# Reading the edits in an antibody against KaiA

The starting design is an antibody Fv that sits across helices and adjoining loops of KaiA, a cyanobacterial circadian clock protein.

KaiA sequence: MSQSEIMLVFEQMNPNQKKEMLQQVKSEYRQILIKYFTNDINLKEKIDKLIHAIFRANIPVPQIIEIHMELVDEFAKQLKIEGRSDYNSLLLDYRLTLIDMLAHLCEIYRRSGTSKG

Starting design: VH: EVQLVESGGGLVQPGGSLRLSCAASGFIFKLIKMNWVRQAPGKGLEWVGEIDDKDITYTTHYAESVKGRFTISRDDSKNSLYLQMNSLKTEDTAVYYCARTDQFKGRAKSKNLKSDPWGQGTTVTVSS VL: DIVMTQTPLSLSVTPGQPASISCKSSQSLVNKYGGTDLNWVLQKPGQSPQRLIYEASFRSSGVPDRFSGSGSGTDFTLKISRVEAEDVGVYYCMQSFNYWTFGQGTKLEIK

Predicted complex (target, then binder):
Amino acid sequence: MSQSEIMLVFEQMNPNQKKEMLQQVKSEYRQILIKYFTNDINLKEKIDKLIHAIFRANIPVPQIIEIHMELVDEFAKQLKIEGRSDYNSLLLDYRLTLIDMLAHLCEIYRRSGTSKG
Amino acid sequence: EVQLVESGGGLVQPGGSLRLSCAASGFIFKLIKMNWVRQAPGKGLEWVGEIDDKDITYTTHYAESVKGRFTISRDDSKNSLYLQMNSLKTEDTAVYYCARTDQFKGRAKSKNLKSDPWGQGTTVTVSS
Amino acid sequence: DIVMTQTPLSLSVTPGQPASISCKSSQSLVNKYGGTDLNWVLQKPGQSPQRLIYEASFRSSGVPDRFSGSGSGTDFTLKISRVEAEDVGVYYCMQSFNYWTFGQGTKLEIK
């Protein structure tokens, strides 16, 4: 049944499984970055789903920061190609998105530790 | 510079099929949501549909007028967008444009943004 | 689906005179960050469309300052303070709040 899905913990994954998991996380995080300052009504749901996936797979938080930096670098290249004058301001705004993601992760870990404690 | 070039238009009979292409350059195509827009002779612009990037499995959305008959796809390795049109009707006669969605929005104050170019369009004529 | 209603559908203007085009949306286009997902697009004769105004009131690069957009929520206006011969074409309002929807267009002609 759908409740029987079991996610491997990230440290137990082989290198190909880790690569696939990080690519999926990067894919989902890219959408969150692009849509964060728009009116996407599903944004909160997307954030919640990604945060829980990261938590359940026990992905090291530094991996999320590395993914963010990769995406920001990709966006910077595109914005320069387009001659956008607002790219510095835009990329700075995306740091707010990262802060929001990290705050959600901190909260889910806080609740998990509190319930055990 | 951003450039979009549509092709594949032509004359086709009602009930027929046609596949349009859009060649993209000057941006990282794989990161960008793409749209098809059409304009019937003497009429206004009408959004046809969109296709998202690979990260959400190329999710598509369509205007009600073409739903079930048109299919949007893309090939990121060729920087190409496609529109497969089936069961064509005379009211599908139009110039078809591809266009990309604005993206990379922040909190505000983006001034003097360049207008993204649209392509020159490709003409589809559906008549018996 | 968001419906965009433009008035007038046709406008004939003596050069040097002002022009005004109204656009109404069936729902608010204000996003959660206070921006407005309303655009004005011009299609000159024989040309592809080009965006003149974004965020309801911001001119695209290279657009003369005689063009101005205003409005918020559901009611929007495009004004041309002094119409010139090069301004002929069809003007569309376009919402980009949820997918895209165009108004019917306003054909601007010179008397």
């Amino acid at each position: 049944m759908s409740q029987s899905e079991i996610m491997l913990v990230f440290e137990q994954m082989n290198p190909n499984q880790k690569k696939e998991m990080l690519q999926q996380v990067k894919s989902e995080y890219r959408q969150i970055l692009i849509k964060y300052f728009t009116n996407d009504i599903n944004l909160k749901e997307k954030i919640d789903k990604l945060i829980h996936a990261i938590f359940r797979a026990n992905i090291p938080v530094p991996q999320i920061i590395e993914i963010h930096m990769e995406l920001v670098d990709e966006f910077a290249k595109q914005l320069k190609i387009e001659g956008r004058s607002d790219y510095n301001s835009l990329l700075l705004d995306y740091r707010l998105t990262l802060i929001d993601m990290l705050a959600h992760l901190c909260e889910i870990y806080r609740r998990s530790g509190t319930s055990k404690g | 510079e951003v450039q979009l070039v549509e092709s594949g238009g032509g004359l086709v009979q009602p009930g027929g099929s046609l596949r349009l292409s859009c060649a993209a350059s000057g941006f990282i195509f794989k990161l960008i949501k793409m749209n098809w827009v059409r304009q019937a002779p003497g009429k206004g612009l009408e959004w046809v549909g969109e296709i998202d990037d690979k990260d959400i499995t190329y999710t598509t959305h369509y205007a009600e007028s073409v739903k079930g008959r048109f299919t949007i796809s893309r090939d990121d390795s060729k920087n190409s967008l496609y529109l497969q049109m089936n069961s064509l009707k005379t009211e599908d006669t139009a110039v078809y444009y591809c266009a990309r969605t604005d993206q990379f929005k922040g909190r505000a104050k983006s001034k003097n943004l360049k207008s993204d170019p649209w392509g020159q369009g490709t003409t589809v004529t559906v008549s018996s | 689906d968001i419906v965009m209603t433009q008035t007038p559908l046709s406008l004939s203007v003596t050069p040097g005179q002002p022009a005004s085009i109204s656009c109404k949306s069936s729902q608010s286009l204000v996003n959660k960050y206070g921006g407005t997902d309303l655009n004005w697009v011009l299609q000159k004769p024989g040309q592809s469309p080009q965006r003149l105004i974004y965020e309801a009131s911001f001119r695209s690069s290279g657009v003369p300052d005689r063009f101005s957009g205003s409005g918020s929520g559901t009611d929007f206006t495009l004004k041309i303070s002094r119409v010139e011969a090069e301004d002929v074409g069809v003007y569309y309002c376009m919402q980009s709040f949820n997918y895209w929807t165009f108004g019917q267009g306003t054909k601007l002609e010179i008397k």

All structures and outcomes here are computed predictions, with no experimental confirmation. Numbering is sequential along each chain; binder residues carry VH or VL, and unprefixed residues belong to KaiA.

In CDR-H3, VH F104 nestles among F75, Q78, L79 and L90, while VH R100 and VH R107 form salt bridges with E82 and D93, respectively. CDR-H1 reaches Q78, CDR-H2 meets the helix bearing R30 and Q31, and VL lies along Y36 to N39.

## 1. VH I32F

VH I32, in CDR-H1, has no consistent contact with KaiA. Does VH I32F strengthen binding?

Yes, it strengthens predicted binding. The ring rests against Q78, as VH L31 now does too, suggesting that the larger side chain closes a gap beside this helix. This mutant becomes the current lead.

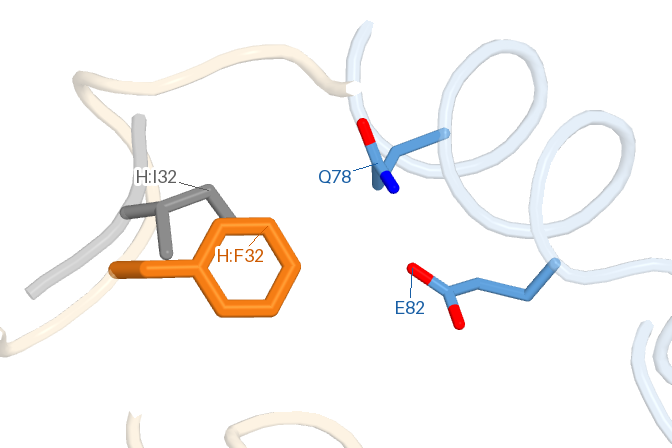
VH I32F with Q78 and E82, showing the old side chain in gray, the new one in orange and KaiA residues in blue. Here and below, any dashes link polar atoms that lie close in one sampled model; the discussion ignores those that don't recur across predictions.

## 2. VH G106S

VH G106, in CDR-H3, grazes F37, L90 and D93. Does VH G106S favour or disfavour binding?

It strongly disfavours predicted binding. Serine presses against L90 and D93 and hydrogen-bonds to D93. Those contacts may come at the cost of crowding, or of straining a backbone shape that suits glycine.

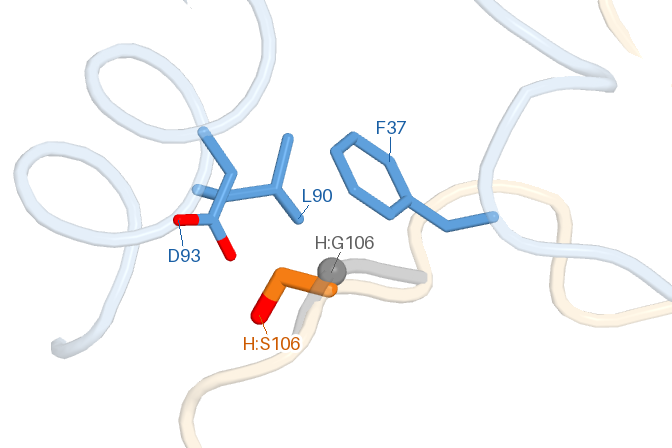
VH G106S with F37, L90 and D93.

## 3. VH F32L

VH F32 rests against Q78 in the current lead. Should VH F32L be avoided?

Yes, modelled binding drops. Leucine finds no lasting contact, and VH L31 loses Q78 as well. Since isoleucine also falls short, the ring's reach and flat face probably matter more than hydrophobicity alone.

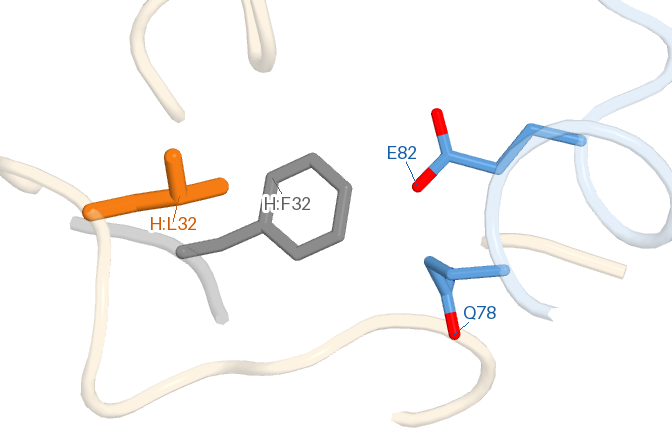
VH F32L with Q78 and E82.

## 4. VH G106A

VH G106 lies lightly against F37, L90 and D93. Does VH G106A push affinity up or down?

Down, in the prediction. The methyl group meets L90 and D93, and VH V2 gains contact with E82. The loss is smaller than with serine, but even a minimal side chain seems to disturb the loop's fit.

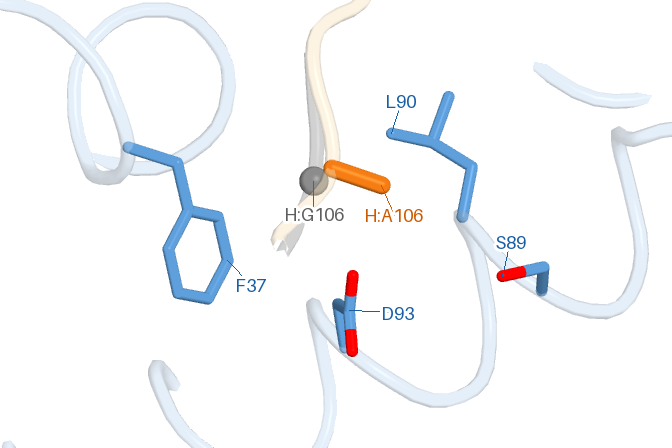
VH G106A with F37, S89, L90 and D93.

## 5. VH K114T

VH K114, in CDR-H3, only brushes E82. Does the antibody bind better with VH K114T?

No, it is predicted to bind worse. Threonine still brushes E82; elsewhere, VH D55 gains contacts with S27 and R30, while VL F97 loses its backbone hydrogen bond to N39. Removing a positive charge near acidic E82 may contribute.

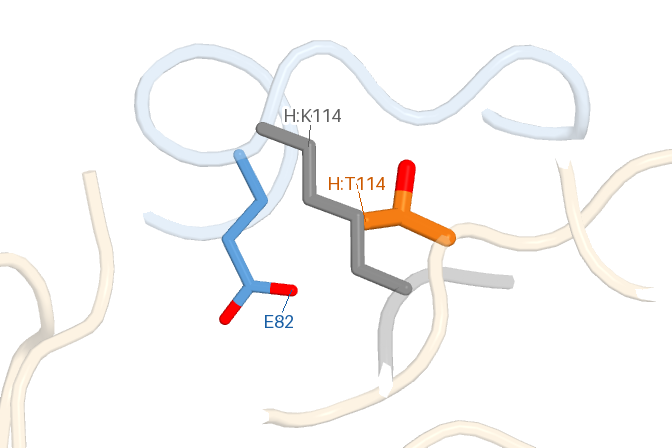
VH K114T with E82.

## 6. VH D55S

In the current lead, VH D55 of CDR-H2 leans on Q31. Does binding survive VH D55S intact?

Yes, and it is predicted to improve. Serine leans on Q31 too, so the contacts do not explain the gain. A small neutral group may sit more comfortably than aspartate near acidic E28. The current lead is now VH I32F+D55S.

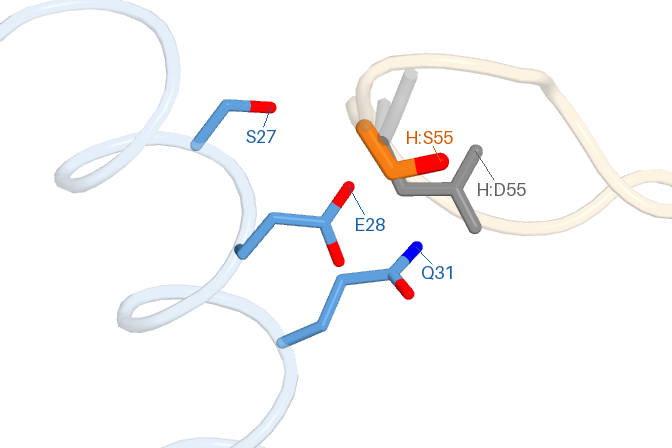
VH D55S with S27, E28 and Q31.

## 7. VH D53I

VH D53, in CDR-H2, lies against Q31, makes a backbone hydrogen bond to it and forms a salt bridge with K35. Does VH D53I strengthen binding?

No, computed binding gets weaker. Isoleucine merely skims R30 and I34. Losing the polar contacts probably outweighs a salt bridge gained between VH D102 and R84.

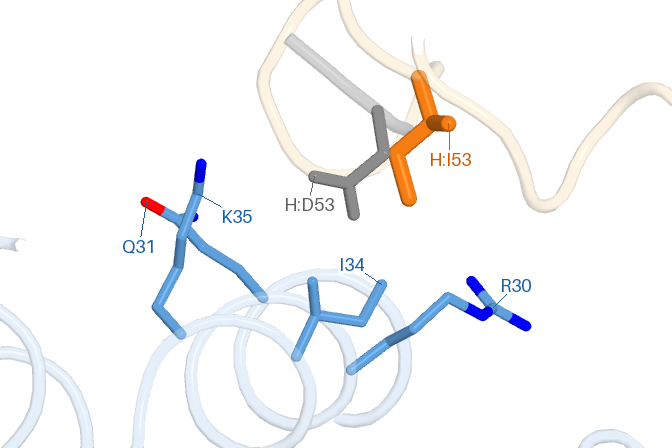
VH D53I with R30, Q31, I34 and K35.

## 8. VH I56V

VH I56, in CDR-H2, sits against Q24 and E28 in the current lead. Does VH I56V favour or disfavour binding?

It disfavours modelled binding. Valine leaves both partners and makes only glancing contact with K46. Isoleucine's extra carbon may help seat the loop against the helix.

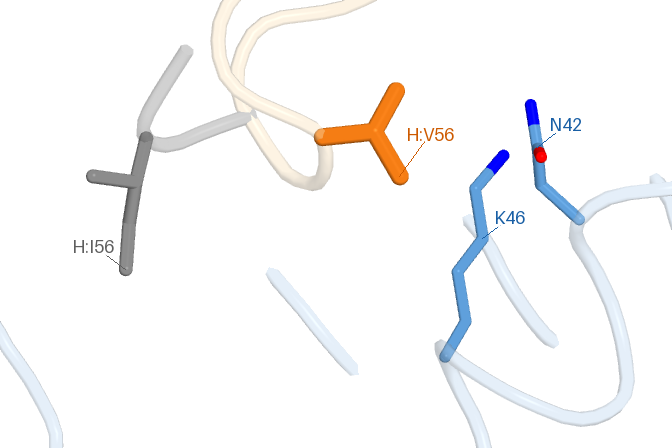
VH I56V with N42 and K46, the old binder overlaid on the new pose.

## 9. VH K111H

VH K111, in CDR-H3, just reaches S85. Should VH K111H be avoided?

Yes, predicted binding drops sharply. Histidine keeps the faint S85 contact and VH D53 gains a hydrogen bond to Q31, so the contacts leave the loss unexplained. Histidine is mostly uncharged, and lysine may supply longer-range attraction to this acidic stretch of KaiA.

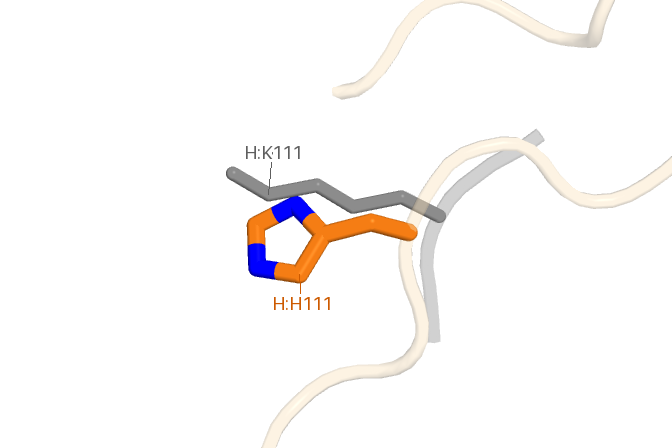
VH K111H, with no KaiA residue close enough to be drawn.

## 10. VH D52W

VH D52, in CDR-H2, forms a salt bridge with K35. Which way would you expect VH D52W to push affinity?

Down, and by a large computed margin. Tryptophan lies against K35 but cannot pair with its charge. Its neighbours also pick up contacts, VH D53 and VH S55 with R30 and VH I56 with Q31, suggesting that the bulky ring displaces the loop.

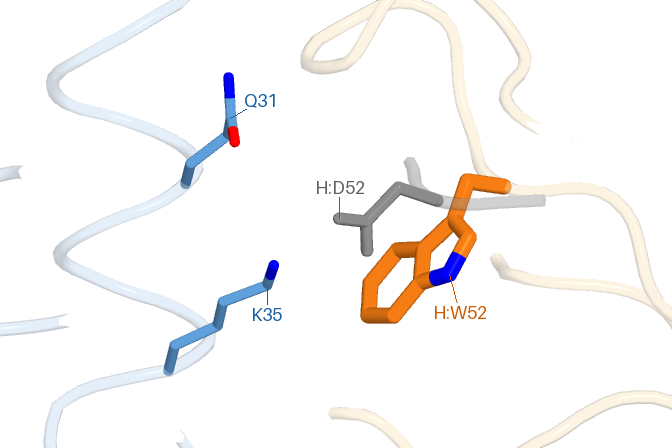
VH D52W with Q31 and K35.

## 11. VL G35H

VL G35, in CDR-L1, has no regular partner on KaiA. Does the antibody bind better with VL G35H?

Yes, better, according to the prediction. Histidine lightly touches F37, and VL N31 gains a hydrogen bond to the F37 backbone, although VH S110 loses one to D86. The benefit may come from settling CDR-L1 against this KaiA loop. The edit joins the current lead.

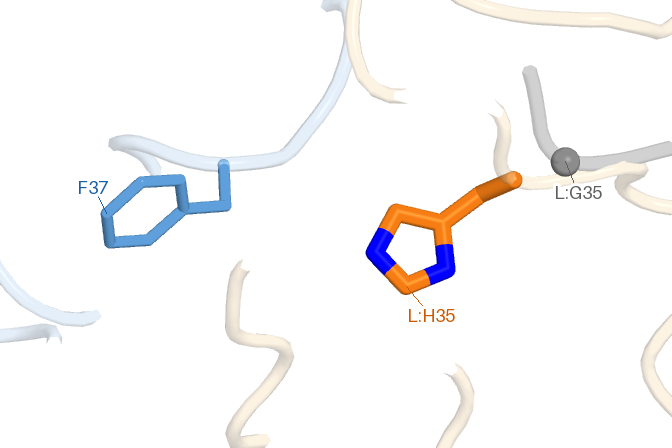
VL G35H with F37.

## 12. VH G106E

VH G106 still grazes F37, L90 and D93. Does binding survive VH G106E intact?

No, predicted binding weakens greatly. The mutant has no reliable modelled placement, so its contacts are unknown. Glutamate plausibly crowds a spot that disfavours even alanine and serine, while bringing negative charge near D93.

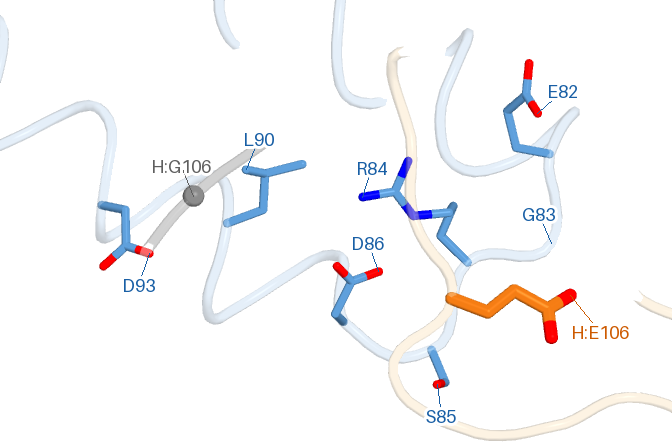
VH G106E overlaid on the earlier design's pose, with KaiA residues including R84, D86, L90 and D93.

## 13. VH F104S

VH F104 fits among F75, Q78, L79 and L90 and makes a backbone hydrogen bond to R84. Does VH F104S strengthen binding?

No, computed binding gets far weaker. The arrangement of the complex is too uncertain to read contacts from. Small, polar serine presumably cannot fill the largely hydrophobic patch that the ring occupies.

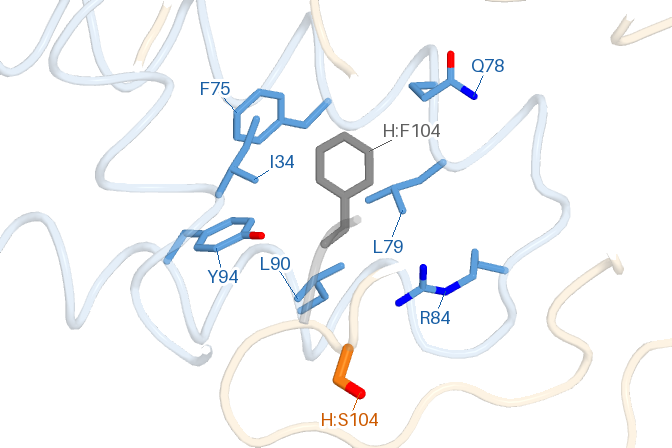
VH F104S overlaid on the earlier design's pose, with KaiA residues including F75, Q78, L79 and L90.

## 14. VH K114R

In the current lead, VH K114 brushes I81 and E82. Does VH K114R favour or disfavour binding?

It does neither: predicted binding stays about the same. Arginine rests on E82 and hydrogen-bonds to the backbones of I81 and E82, while VH D53 stops packing against Q31. Taken with the threonine mutant, this suggests that positive charge matters more here than extra bonds. The current lead keeps lysine.

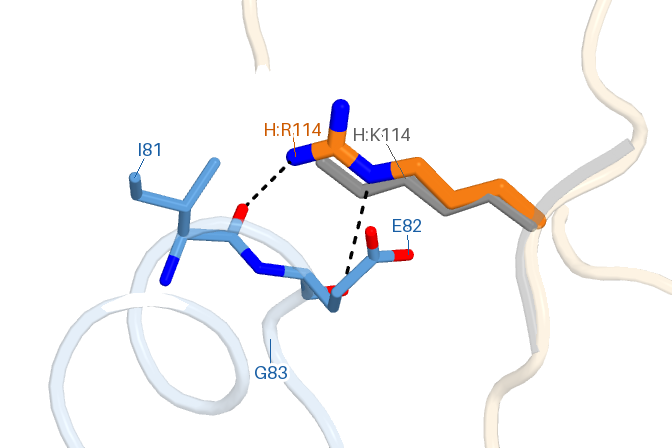
VH K114R with I81, E82 and G83.

## What KaiA wants from a binder

The best design of the series is VH I32F + VH D55S + VL G35H, with a confidently modelled interface and far better predicted binding than the start.

Final design: VH: EVQLVESGGGLVQPGGSLRLSCAASGFIFKLFKMNWVRQAPGKGLEWVGEIDDKSITYTTHYAESVKGRFTISRDDSKNSLYLQMNSLKTEDTAVYYCARTDQFKGRAKSKNLKSDPWGQGTTVTVSS VL: DIVMTQTPLSLSVTPGQPASISCKSSQSLVNKYGHTDLNWVLQKPGQSPQRLIYEASFRSSGVPDRFSGSGSGTDFTLKISRVEAEDVGVYYCMQSFNYWTFGQGTKLEIK

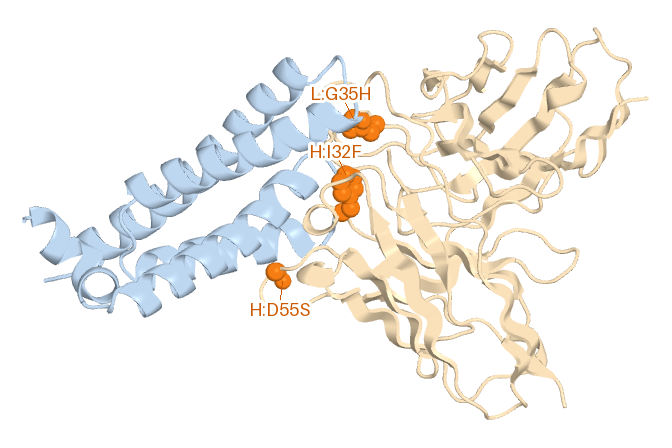
The whole final complex, with KaiA in pale blue, the binder in pale orange and side chains that differ from the start as orange spheres.

The predictions favour aromatic rings against the Q78 helix: VH F104 in the hydrophobic patch and VH F32 beside Q78. They favour glycine at VH 106, lysine at VH 111 and a positive side chain at VH 114. VH R100 and VH R107 keep their salt bridges to E82 and D93, though no mutant tests them.

In CDR-H2, the preferred pattern is aspartate at VH 52 and VH 53, near K35 and Q31, a small neutral serine at VH 55, which hydrogen-bonds to E28 in the final model, and isoleucine at VH 56. Histidine is favoured over glycine at VL 35, while VL N31, VL Y33 and VL F97 hold the stretch from Y36 to N39.

The predictions argue against adding a side chain at VH 106, replacing either phenylalanine with something smaller, or trading the two aspartates for hydrophobic residues. Added contacts alone are a poor guide, since several mutants gain them and still lose predicted affinity.